# Two Binder Helices on an Alanine-Rich Helical Site

## The two chains and the site

The target was a DUF4398 domain-containing protein from Methylococcaceae, and the binder was a small protein of two helices joined by a short loop.

Target sequence: MFTAKTLLRLGLSAALTSLLFLMGCASAPPTDLLSQAELAIQNAERAGTSQYEPELLSSARTKLNRAHKRVDDDENEEARRMAEEAIAEANLANAKAAAAREANQTDEMKKAIEALKQETSRQSEGH

Starting binder sequence: SKERAERILRELEEILQGQEDFPEEQKEVLASDGPNLQERLQELVAKSQRKEEKNAREIERILA

In silico complex, binder last:
């Protein structure tokens, strides 16, 4: 015959066991972050980031490689941190490359406009 | 031909002005820090891509 105290203790024990199981999953390999880092690096590479920010993009890939090694060594919290850093560096490299590309396009447009202005002036002076 | 060249110059300068308005936003985002930095960086890239595509189409139209 189960008493109310016995049923309460069984229920509390099951809740504690479930909570411990959930906390254990927090130490799992950071698979989603590793995938996000790879995608961020690939997106930056497809956008041409290697032309404008090759060193920062290379640093991001190096950190991703180190994150995979941390997983191999069962250092999942360090792997998570390195994957987060790789994502951040890839996104920053992509954004800096986009800004540098736009600045370059602006400079090329200014040169083209100036050349057109000089050509128009020569035609007017030539009569 | 002179009227065409002057119209092309005016339209190109208008596009150039739009590009110069964008660099201050870029500097602010690139210098910023905060919990939404990654989203802001991604939005900056997307905005830059849309602007580049729009400018390419407009330049092609101007020179056609």
């Amino acid at each position: 015959m189960f008493t109310a105290k016995t049923l309460l203790r069984l229920g509390l024990s099951a809740a504690l066991t479930s909570l411990l199981f959930l906390m254990g999953c927090a130490s799992a390999p950071p698979t989603d972050l590793l995938s996000q880092a790879e995608l961020a690096i690939q997106n930056a590479e497809r956008a041409g980031t290697s032309q404008y920010e090759p060193e920062l993009l290379s640093s991001a890939r190096t950190k991703l490689n180190r994150a995979h090694k941390r997983v191999d060594d069962d250092e999942n919290e360090e792997a998570r941190r390195m994957a987060e850093e790789a994502i951040a560096e890839a996104n920053l490299a992509n954004a800096k490359a986009a800004a540098a590309r736009e600045a370059n396009q602006t400079d090329e447009m200014k040169k083209a406009i100036e050349a057109l202005k000089q050509e128009t002036s020569r035609q007017s002076e030539g009569h | 031909s002179k009227e065409r060249a002057e119209r092309i110059l005016r339209e190109l300068e208008e596009i150039l002005q739009g590009q110069e308005d964008f660099p201050e936003e870029q500097k602010e985002v690139l210098a910023s820090d905060g919990p939404n930095l990654q989203e802001r960086l991604q939005e900056l890239v997307a905005k830059s891509q849309r602007k580049e595509e729009k400018n390419a189409r407009e330049i092609e139209r101007i020179l056609a």

Both the complexes and the effects on binding described here were computed, and none has been tested at the bench.

The target's site was helical and ran from I87 to S124. Its first part was rich in small residues (A88, A95, A98, A99), with N91 and L92 among them. A charged stretch followed, with R101, E102 and K110, and then a more greasy patch around M109, I113 and L116, with K117 and T120 close by.

In the starting model, binder helix 1 placed L9, L12 and L16 over the target's M109, I113 and L116 region, and L30 on A95 and K96. Binder helix 2 placed L41 and V45 on the alanine-rich part and I59 on M109. Polar contacts surrounded these: binder E13 paired with target K117, E20 with K110, K51 with E102 and E52 with R101, while Q38 hydrogen-bonded to N91. Swaps were tried in turn on the running best, which a candidate replaced only by outperforming it.

## Both helices across the site

The first candidate joined L12M + Q38L. It scored far below the starting design in silico, which remained the running best. Binder L12 had packed on target I113, and Q38 had touched A88 and hydrogen-bonded to N91. The model no longer settled on a reliable arrangement, so the new contacts cannot be read. Leucine cannot hydrogen-bond through its side chain, so losing the N91 bond may have contributed, but the two swaps were not separated.

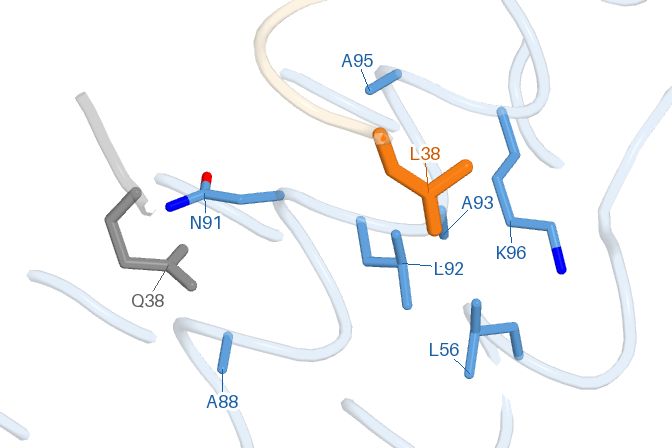
Close-up of Q38L laid onto the earlier design's pose, with the old side chain in gray, the new one in orange and target residues, including A88, N91 and A95, in blue. In every panel, a dashed line is a polar contact in that particular model; the text counts only contacts that most of the models share.

The next candidate carried K2T + L41S + V45Y, and it too underperformed the running best by a wide margin, so none of its swaps was kept. Binder K2 had only grazed target S124, but L41 had packed on N91, L92 and A95, and V45 on N94 and A95. No dependable pose emerged. Serine is small and polar where leucine had filled greasy space, a likely part of the loss; the share due to the bulkier Y45 is unknown.

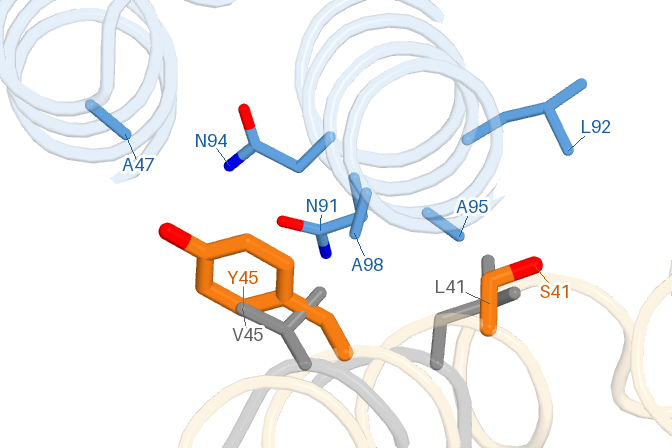
Close-up of V45Y and L41S, with target residues including N91, L92, N94 and A95.

E20R + E52R + I59N followed. Predicted binding was greatly reduced, and the running best stood. Binder E20 had paired with target K110 and E52 with R101, while I59 had packed on M109. The modeled complex was again too uncertain to interpret. Both arginines put positive charge where the target was already positive, which probably meant repulsion in place of attraction, though I59N may also have mattered.

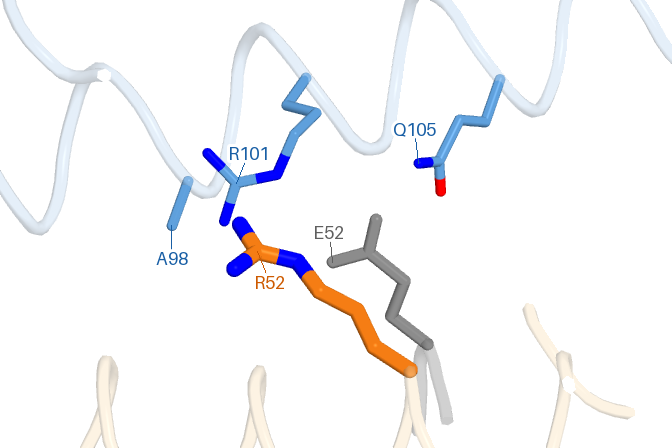
Close-up of E52R laid onto the earlier design's pose, with target residues A98, R101 and Q105.

With L30Y + Q42S + E52T, the candidate again fell far below the running best, which was left unchanged. Binder L30 had rested on target A95 and K96, Q42 had lightly met N91, and E52 had held R101 and Q105. Here as well the prediction offered no trustworthy placement. Threonine has no charge to offer R101, which may explain some of the loss, but the three swaps cannot be told apart.

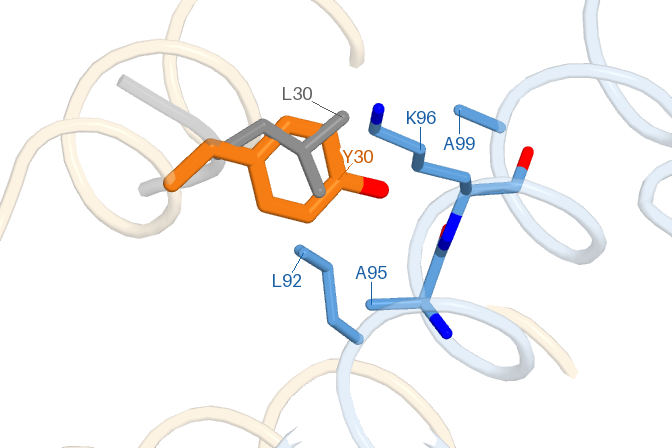
Close-up of L30Y, with target residues L92, A95, K96 and A99.

## From the L116 end to the charged stretch

L9I was tried alone. This candidate far outperformed the starting design in silico and became the running best, so I9 was carried forward. Binder L9 had packed on target I113, L116 and K117; I9 kept L116 and K117 but gave up I113, and the salt bridge between binder K51 and target E102 also disappeared. The contacts therefore do not explain the gain. They show only that a greasy side chain of the same size still suited this end of the site.

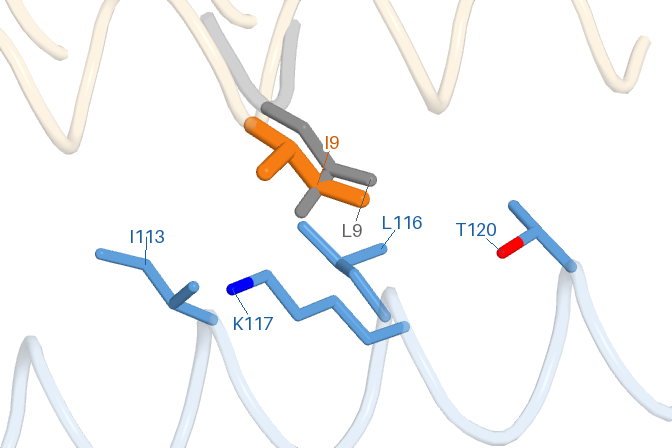
Close-up of L9I, with target residues I113, L116, K117 and T120.

E52H, also a single swap, scored below the running best and was not kept. Binder E52 had formed a salt bridge with target R101 and a hydrogen bond with Q105. H52 did no more than brush E102 and Q105, and binder Q26 lost its hydrogen bond to E102. The loss of a negative charge facing R101 is the likeliest reason, and it agrees with the poor results of the candidates carrying R52 and T52.

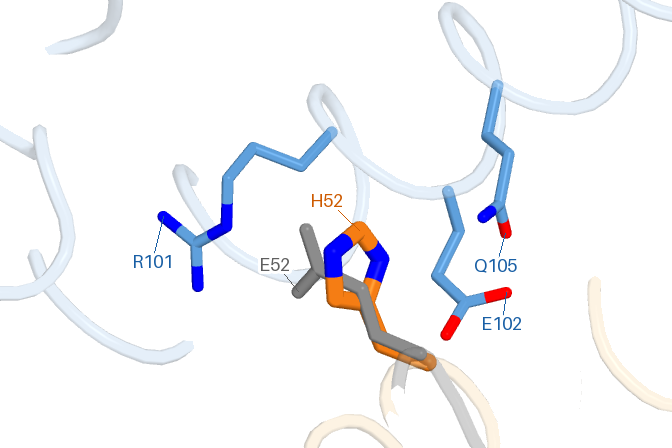
Close-up of E52H, with target residues R101, E102 and Q105.

The candidate with K2R + L44I had far weaker predicted binding than the running best, and neither swap was retained. Its contacts looked no poorer. R2 kept the hydrogen bond that K2 had made to target S124 and added packing on T120, while I44 packed on A95, where L44 had made no lasting contact. Binder E20 and K51 even gained salt bridges to K110 and E102. Nothing at the interface accounts for the drop.

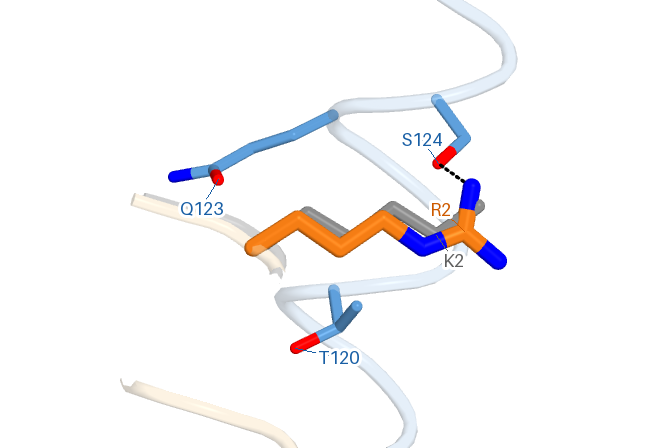
Close-up of K2R, with target residues T120, Q123 and S124.

L12E + Q19M + Q26E came next and was far worse in silico than the running best, which stayed in place. Binder L12 had packed on target I113, Q19 had come near T106, and Q26 had packed on A99 and hydrogen-bonded to E102. The model could not place this candidate with any assurance. Two swaps brought in negative charge, one beside greasy I113 and one beside the acidic E102. Both are poor matches on general grounds, but their separate effects were not tested.

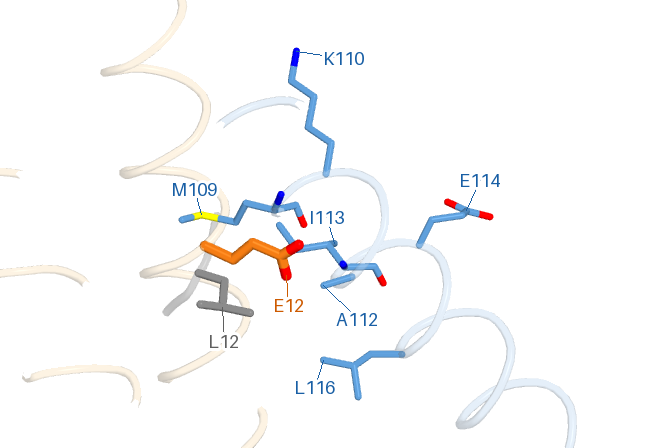
Close-up of L12E laid onto the earlier design's pose, with target residues including M109, K110, I113 and L116.

## The alanine-rich stretch and N91

The single swap L41I left predicted binding far below that of the running best, so L41 remained. Binder L41 had packed on target N91, L92 and A95, and I41 held the first two but lost A95. K51 regained its salt bridge with E102 and K2 packed on T120, while E52 lost its hydrogen bond to Q105. Isoleucine is as greasy and as large as leucine, so the difference probably lay in shape and fit against A95.

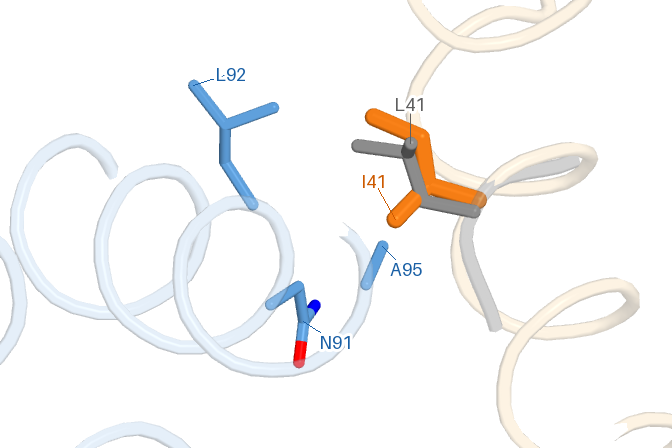
Close-up of L41I, with target residues N91, L92 and A95.

Q26Y underperformed the running best in silico and was set aside. Binder Q26 had packed on target A99 and hydrogen-bonded to E102. Y26 packed on A95 and A99 but no longer made that bond, and binder L16 lost its packing on M109. The extra aromatic surface evidently did not make up for these losses, perhaps because so large a ring was hard to fit there.

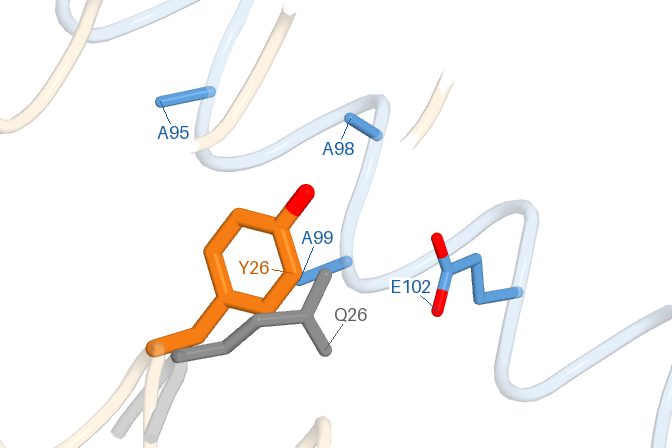
Close-up of Q26Y, with target residues A95, A98, A99 and E102.

K2R + Q38N were then swapped together, and the candidate scored above the running best. Both were carried forward alongside I9. R2 preserved the hydrogen bond to target S124. N38 preserved the one to N91 while giving up the packing of Q38 on A88, and nearby binder Q42 now packed on N91. A shorter amide thus still served N91, which may have helped, but the pair was not split and the gain belongs to both.

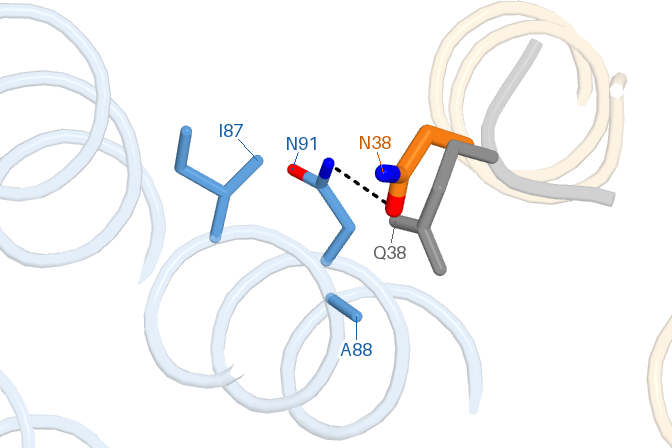
Close-up of Q38N, with target residues I87, A88 and N91.

L44I, this time alone, sharply reduced predicted binding relative to the running best, and L44 was kept. Both L44 and I44 merely skimmed target A95. Elsewhere, binder L16 gained packing on K110 and L30 lost its packing on A95. The loss at L30 may have contributed, but the small change at the interface does not readily explain so large a drop.

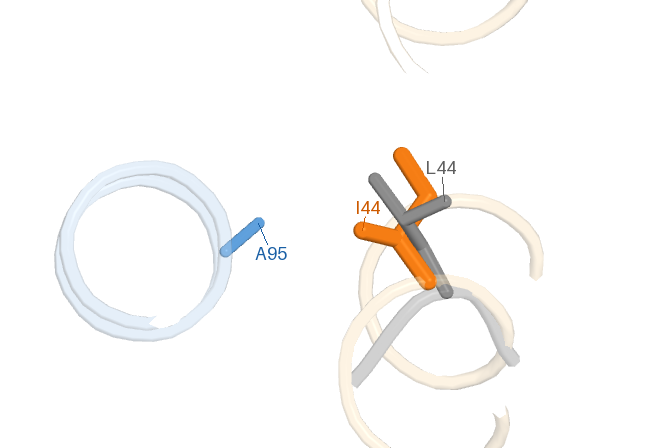
Close-up of L44I, with target residue A95.

## The middle of helix 1 and its surroundings

For L16M + N38D, the computed result was worse than the running best, and both original residues stayed. Binder L16 had packed on target T106, M109 and I113; M16 met M109, K110 and I113, so that contact was largely maintained. D38 packed on A88 but lost the hydrogen bond that N38 had made to N91. That missing bond is a plausible cause, though L16M was never tested without it.

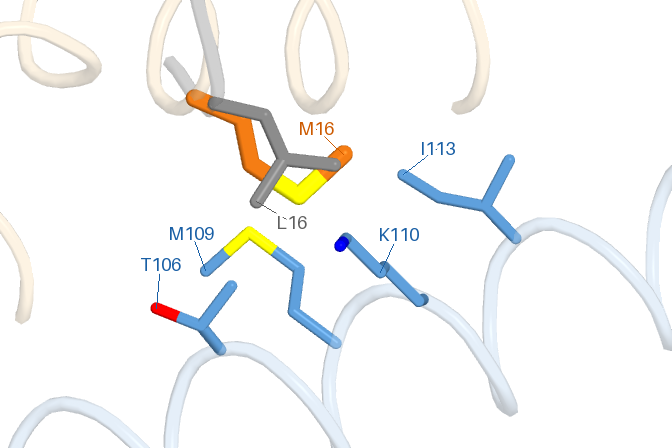
Close-up of L16M, with target residues T106, M109, K110 and I113.

P23L + D33E + L44I formed a candidate that outperformed the running best, and all three swaps were carried forward. Binder P23 had made no lasting contact, whereas L23 packed on target A99, E102 and A103. The loop residue at position 33 stayed clear of the target, and I44 still only skimmed A95. Binder E20 also regained its salt bridge with K110, while Q26 lost its hydrogen bond to E102. The new greasy contact at L23 is a reasonable explanation, but P23L and D33E were never separated. L44I had been harmful alone, so its place here rests on the combination.

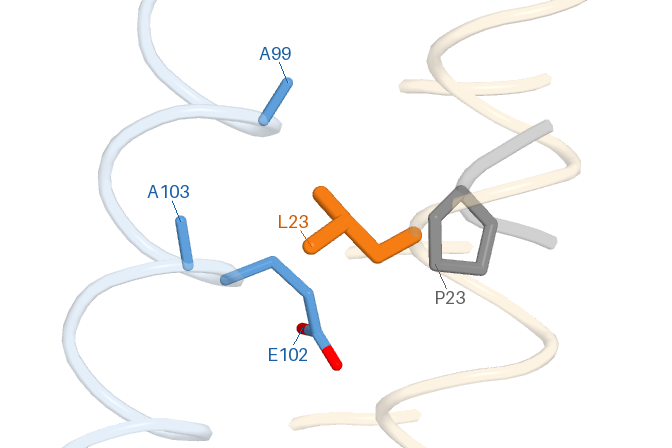
Close-up of P23L, with target residues A99, E102 and A103.

R2K + E20M + Q49D gave predicted binding essentially equal to that of the running best, which was not replaced. K2 packed on target T120, where R2 had lightly touched T120 and S124. M20 lost the salt bridge with K110 and only grazed it and T106, and D49 came near R101. The K110 salt bridge was apparently not essential in this setting, although small effects from the three swaps could have cancelled.

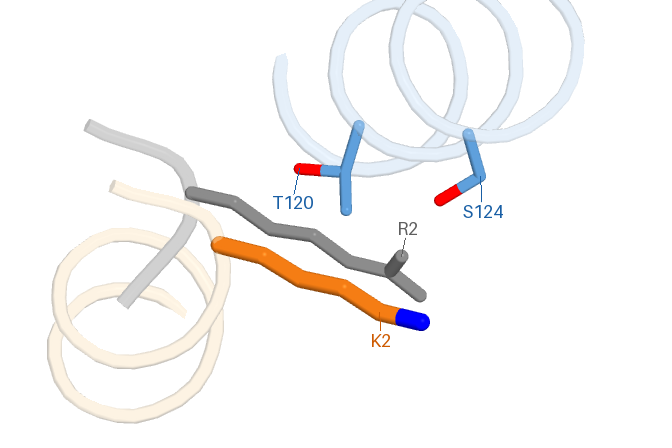
Close-up of R2K, with target residues T120 and S124.

R2E + L23Q likewise left predicted binding about level, and the running best was retained. E2 hydrogen-bonded to target S124. Q23 gave up the contacts of L23 with A99 and A103 but packed on E102 and T106 and hydrogen-bonded to T106. Binder E52 now sat near the like-charged E102, and Q19 lost its packing on T106. Glutamine can both pack and hydrogen-bond, which may be why this mixed surface accepted it.

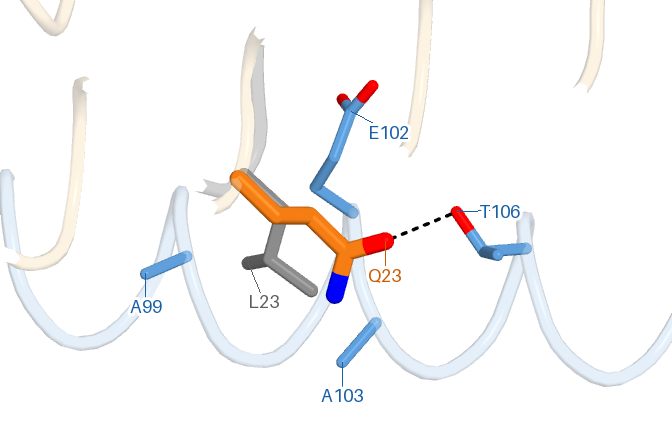
Close-up of L23Q, with target residues A99, E102, A103 and T106.

## L30 and the outer positions of helix 1

L30F, on its own, scored below the running best and was not adopted. Binder L30 had packed on target A95 and K96; F30 kept both and added A99. In exchange, L12 lost M109, Q19 lost T106, and L23 moved its packing from A99 to T106. The larger aromatic ring probably disturbed its neighbors more than its added contact repaid.

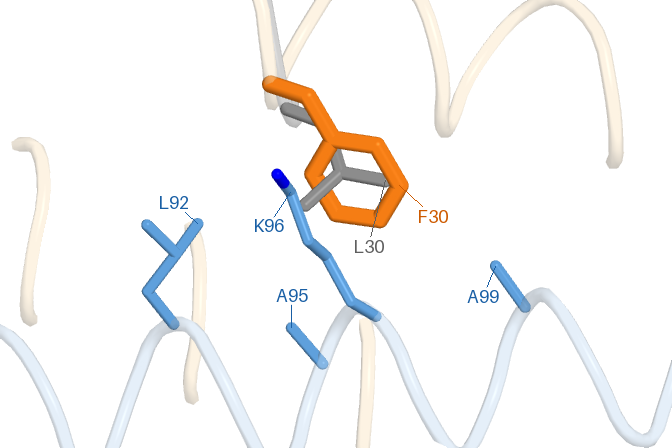
Close-up of L30F, with target residues L92, A95, K96 and A99.

E6Q brought no clear change in predicted binding, so E6 was left in the running best. Binder E6 had only brushed target T120, and Q6 made no steady contact at all. With so little at stake at this position, removing its charge would be expected to matter little.

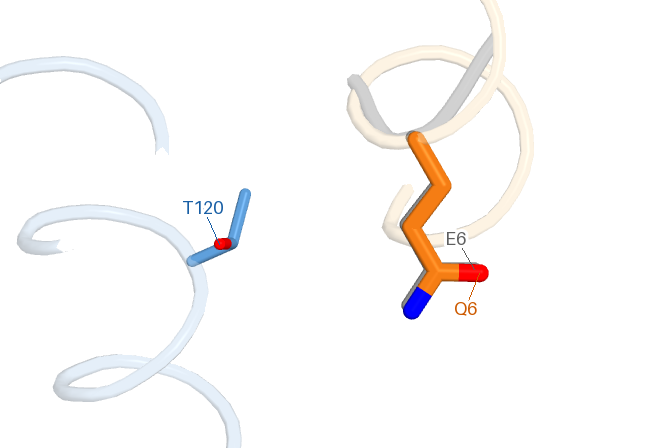
Close-up of E6Q, with target residue T120.

E6Y + Q19H also matched the running best without surpassing it, and neither swap was taken up. Y6 packed on target T120. H19 exchanged the packing of Q19 on T106 for packing on and a hydrogen bond to E102, while R2 gained packing on S124 and L16 on T106. These added contacts brought no predicted benefit, and the model gives no clear reason why.

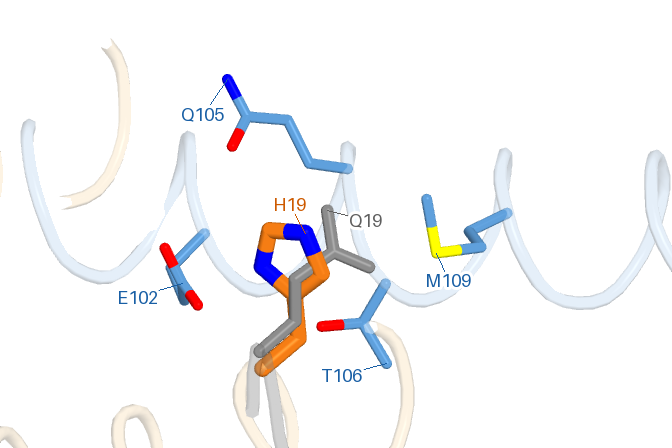
Close-up of Q19H, with target residues E102, Q105, T106 and M109.

## The complete interface

The best design overall was the running best that carried K2R, L9I, P23L, D33E, Q38N and L44I. In silico it far outperformed the starting design, and its modeled interface was well defined.

Final binder sequence: SRERAERIIRELEEILQGQEDFLEEQKEVLASEGPNLNERLQEIVAKSQRKEEKNAREIERILA

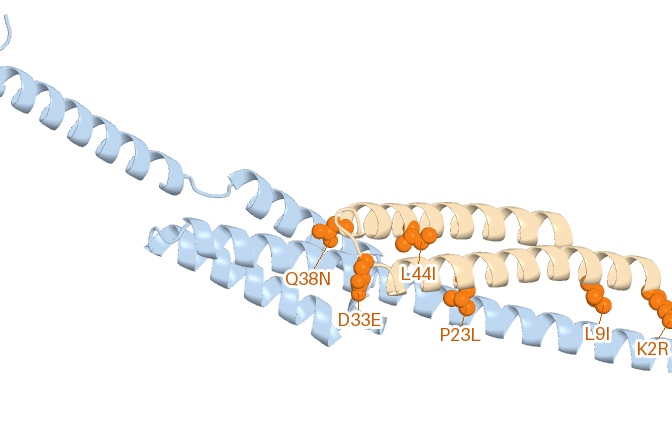
The whole final complex, with the target in pale blue, the binder in pale orange and the side chains that differ from the start as orange spheres.

## What this target wants from a binder

The predictions favored a greasy spine along helix 1. Position 9 did best as isoleucine, next to target L116 and K117. L12 and L16 covered M109 and I113, and no replacement at either improved a candidate, although each was tested only in combination. L30 suited A95 and K96, and neither aromatic tried there helped. On helix 2, L41 was the most clearly demanding position: even isoleucine cost a great deal. V45 and I59 also packed on the target, but each was tested only within a losing group, so the evidence for them is weaker.

The polar positions were more selective. The predictions favored a negative charge at position 52, facing target R101, since histidine, threonine and arginine all appeared in losing candidates, histidine alone. At position 38, an amide able to hydrogen-bond to N91 looked best. Asparagine appeared in a winning pair, whereas leucine and aspartate appeared in losing ones. Q26 was better left alone than made into tyrosine. At position 20, glutamate could pair with K110, but methionine was tolerated in a group of swaps.

Positions 2, 6 and 19 offered more freedom near T120, S124 and T106, and new contacts there did not reliably bring gains. Position 23 accepted leucine or, alongside R2E, glutamine. Isoleucine at 44 should be treated with caution: it was costly alone and acceptable only beside P23L and D33E.

The features to avoid were positive charge facing R101, polar or charged replacements in the greasy spine, and large aromatics over the small alanines. Contact lists alone were an unreliable guide, since the strongest single gain, L9I, came with fewer contacts.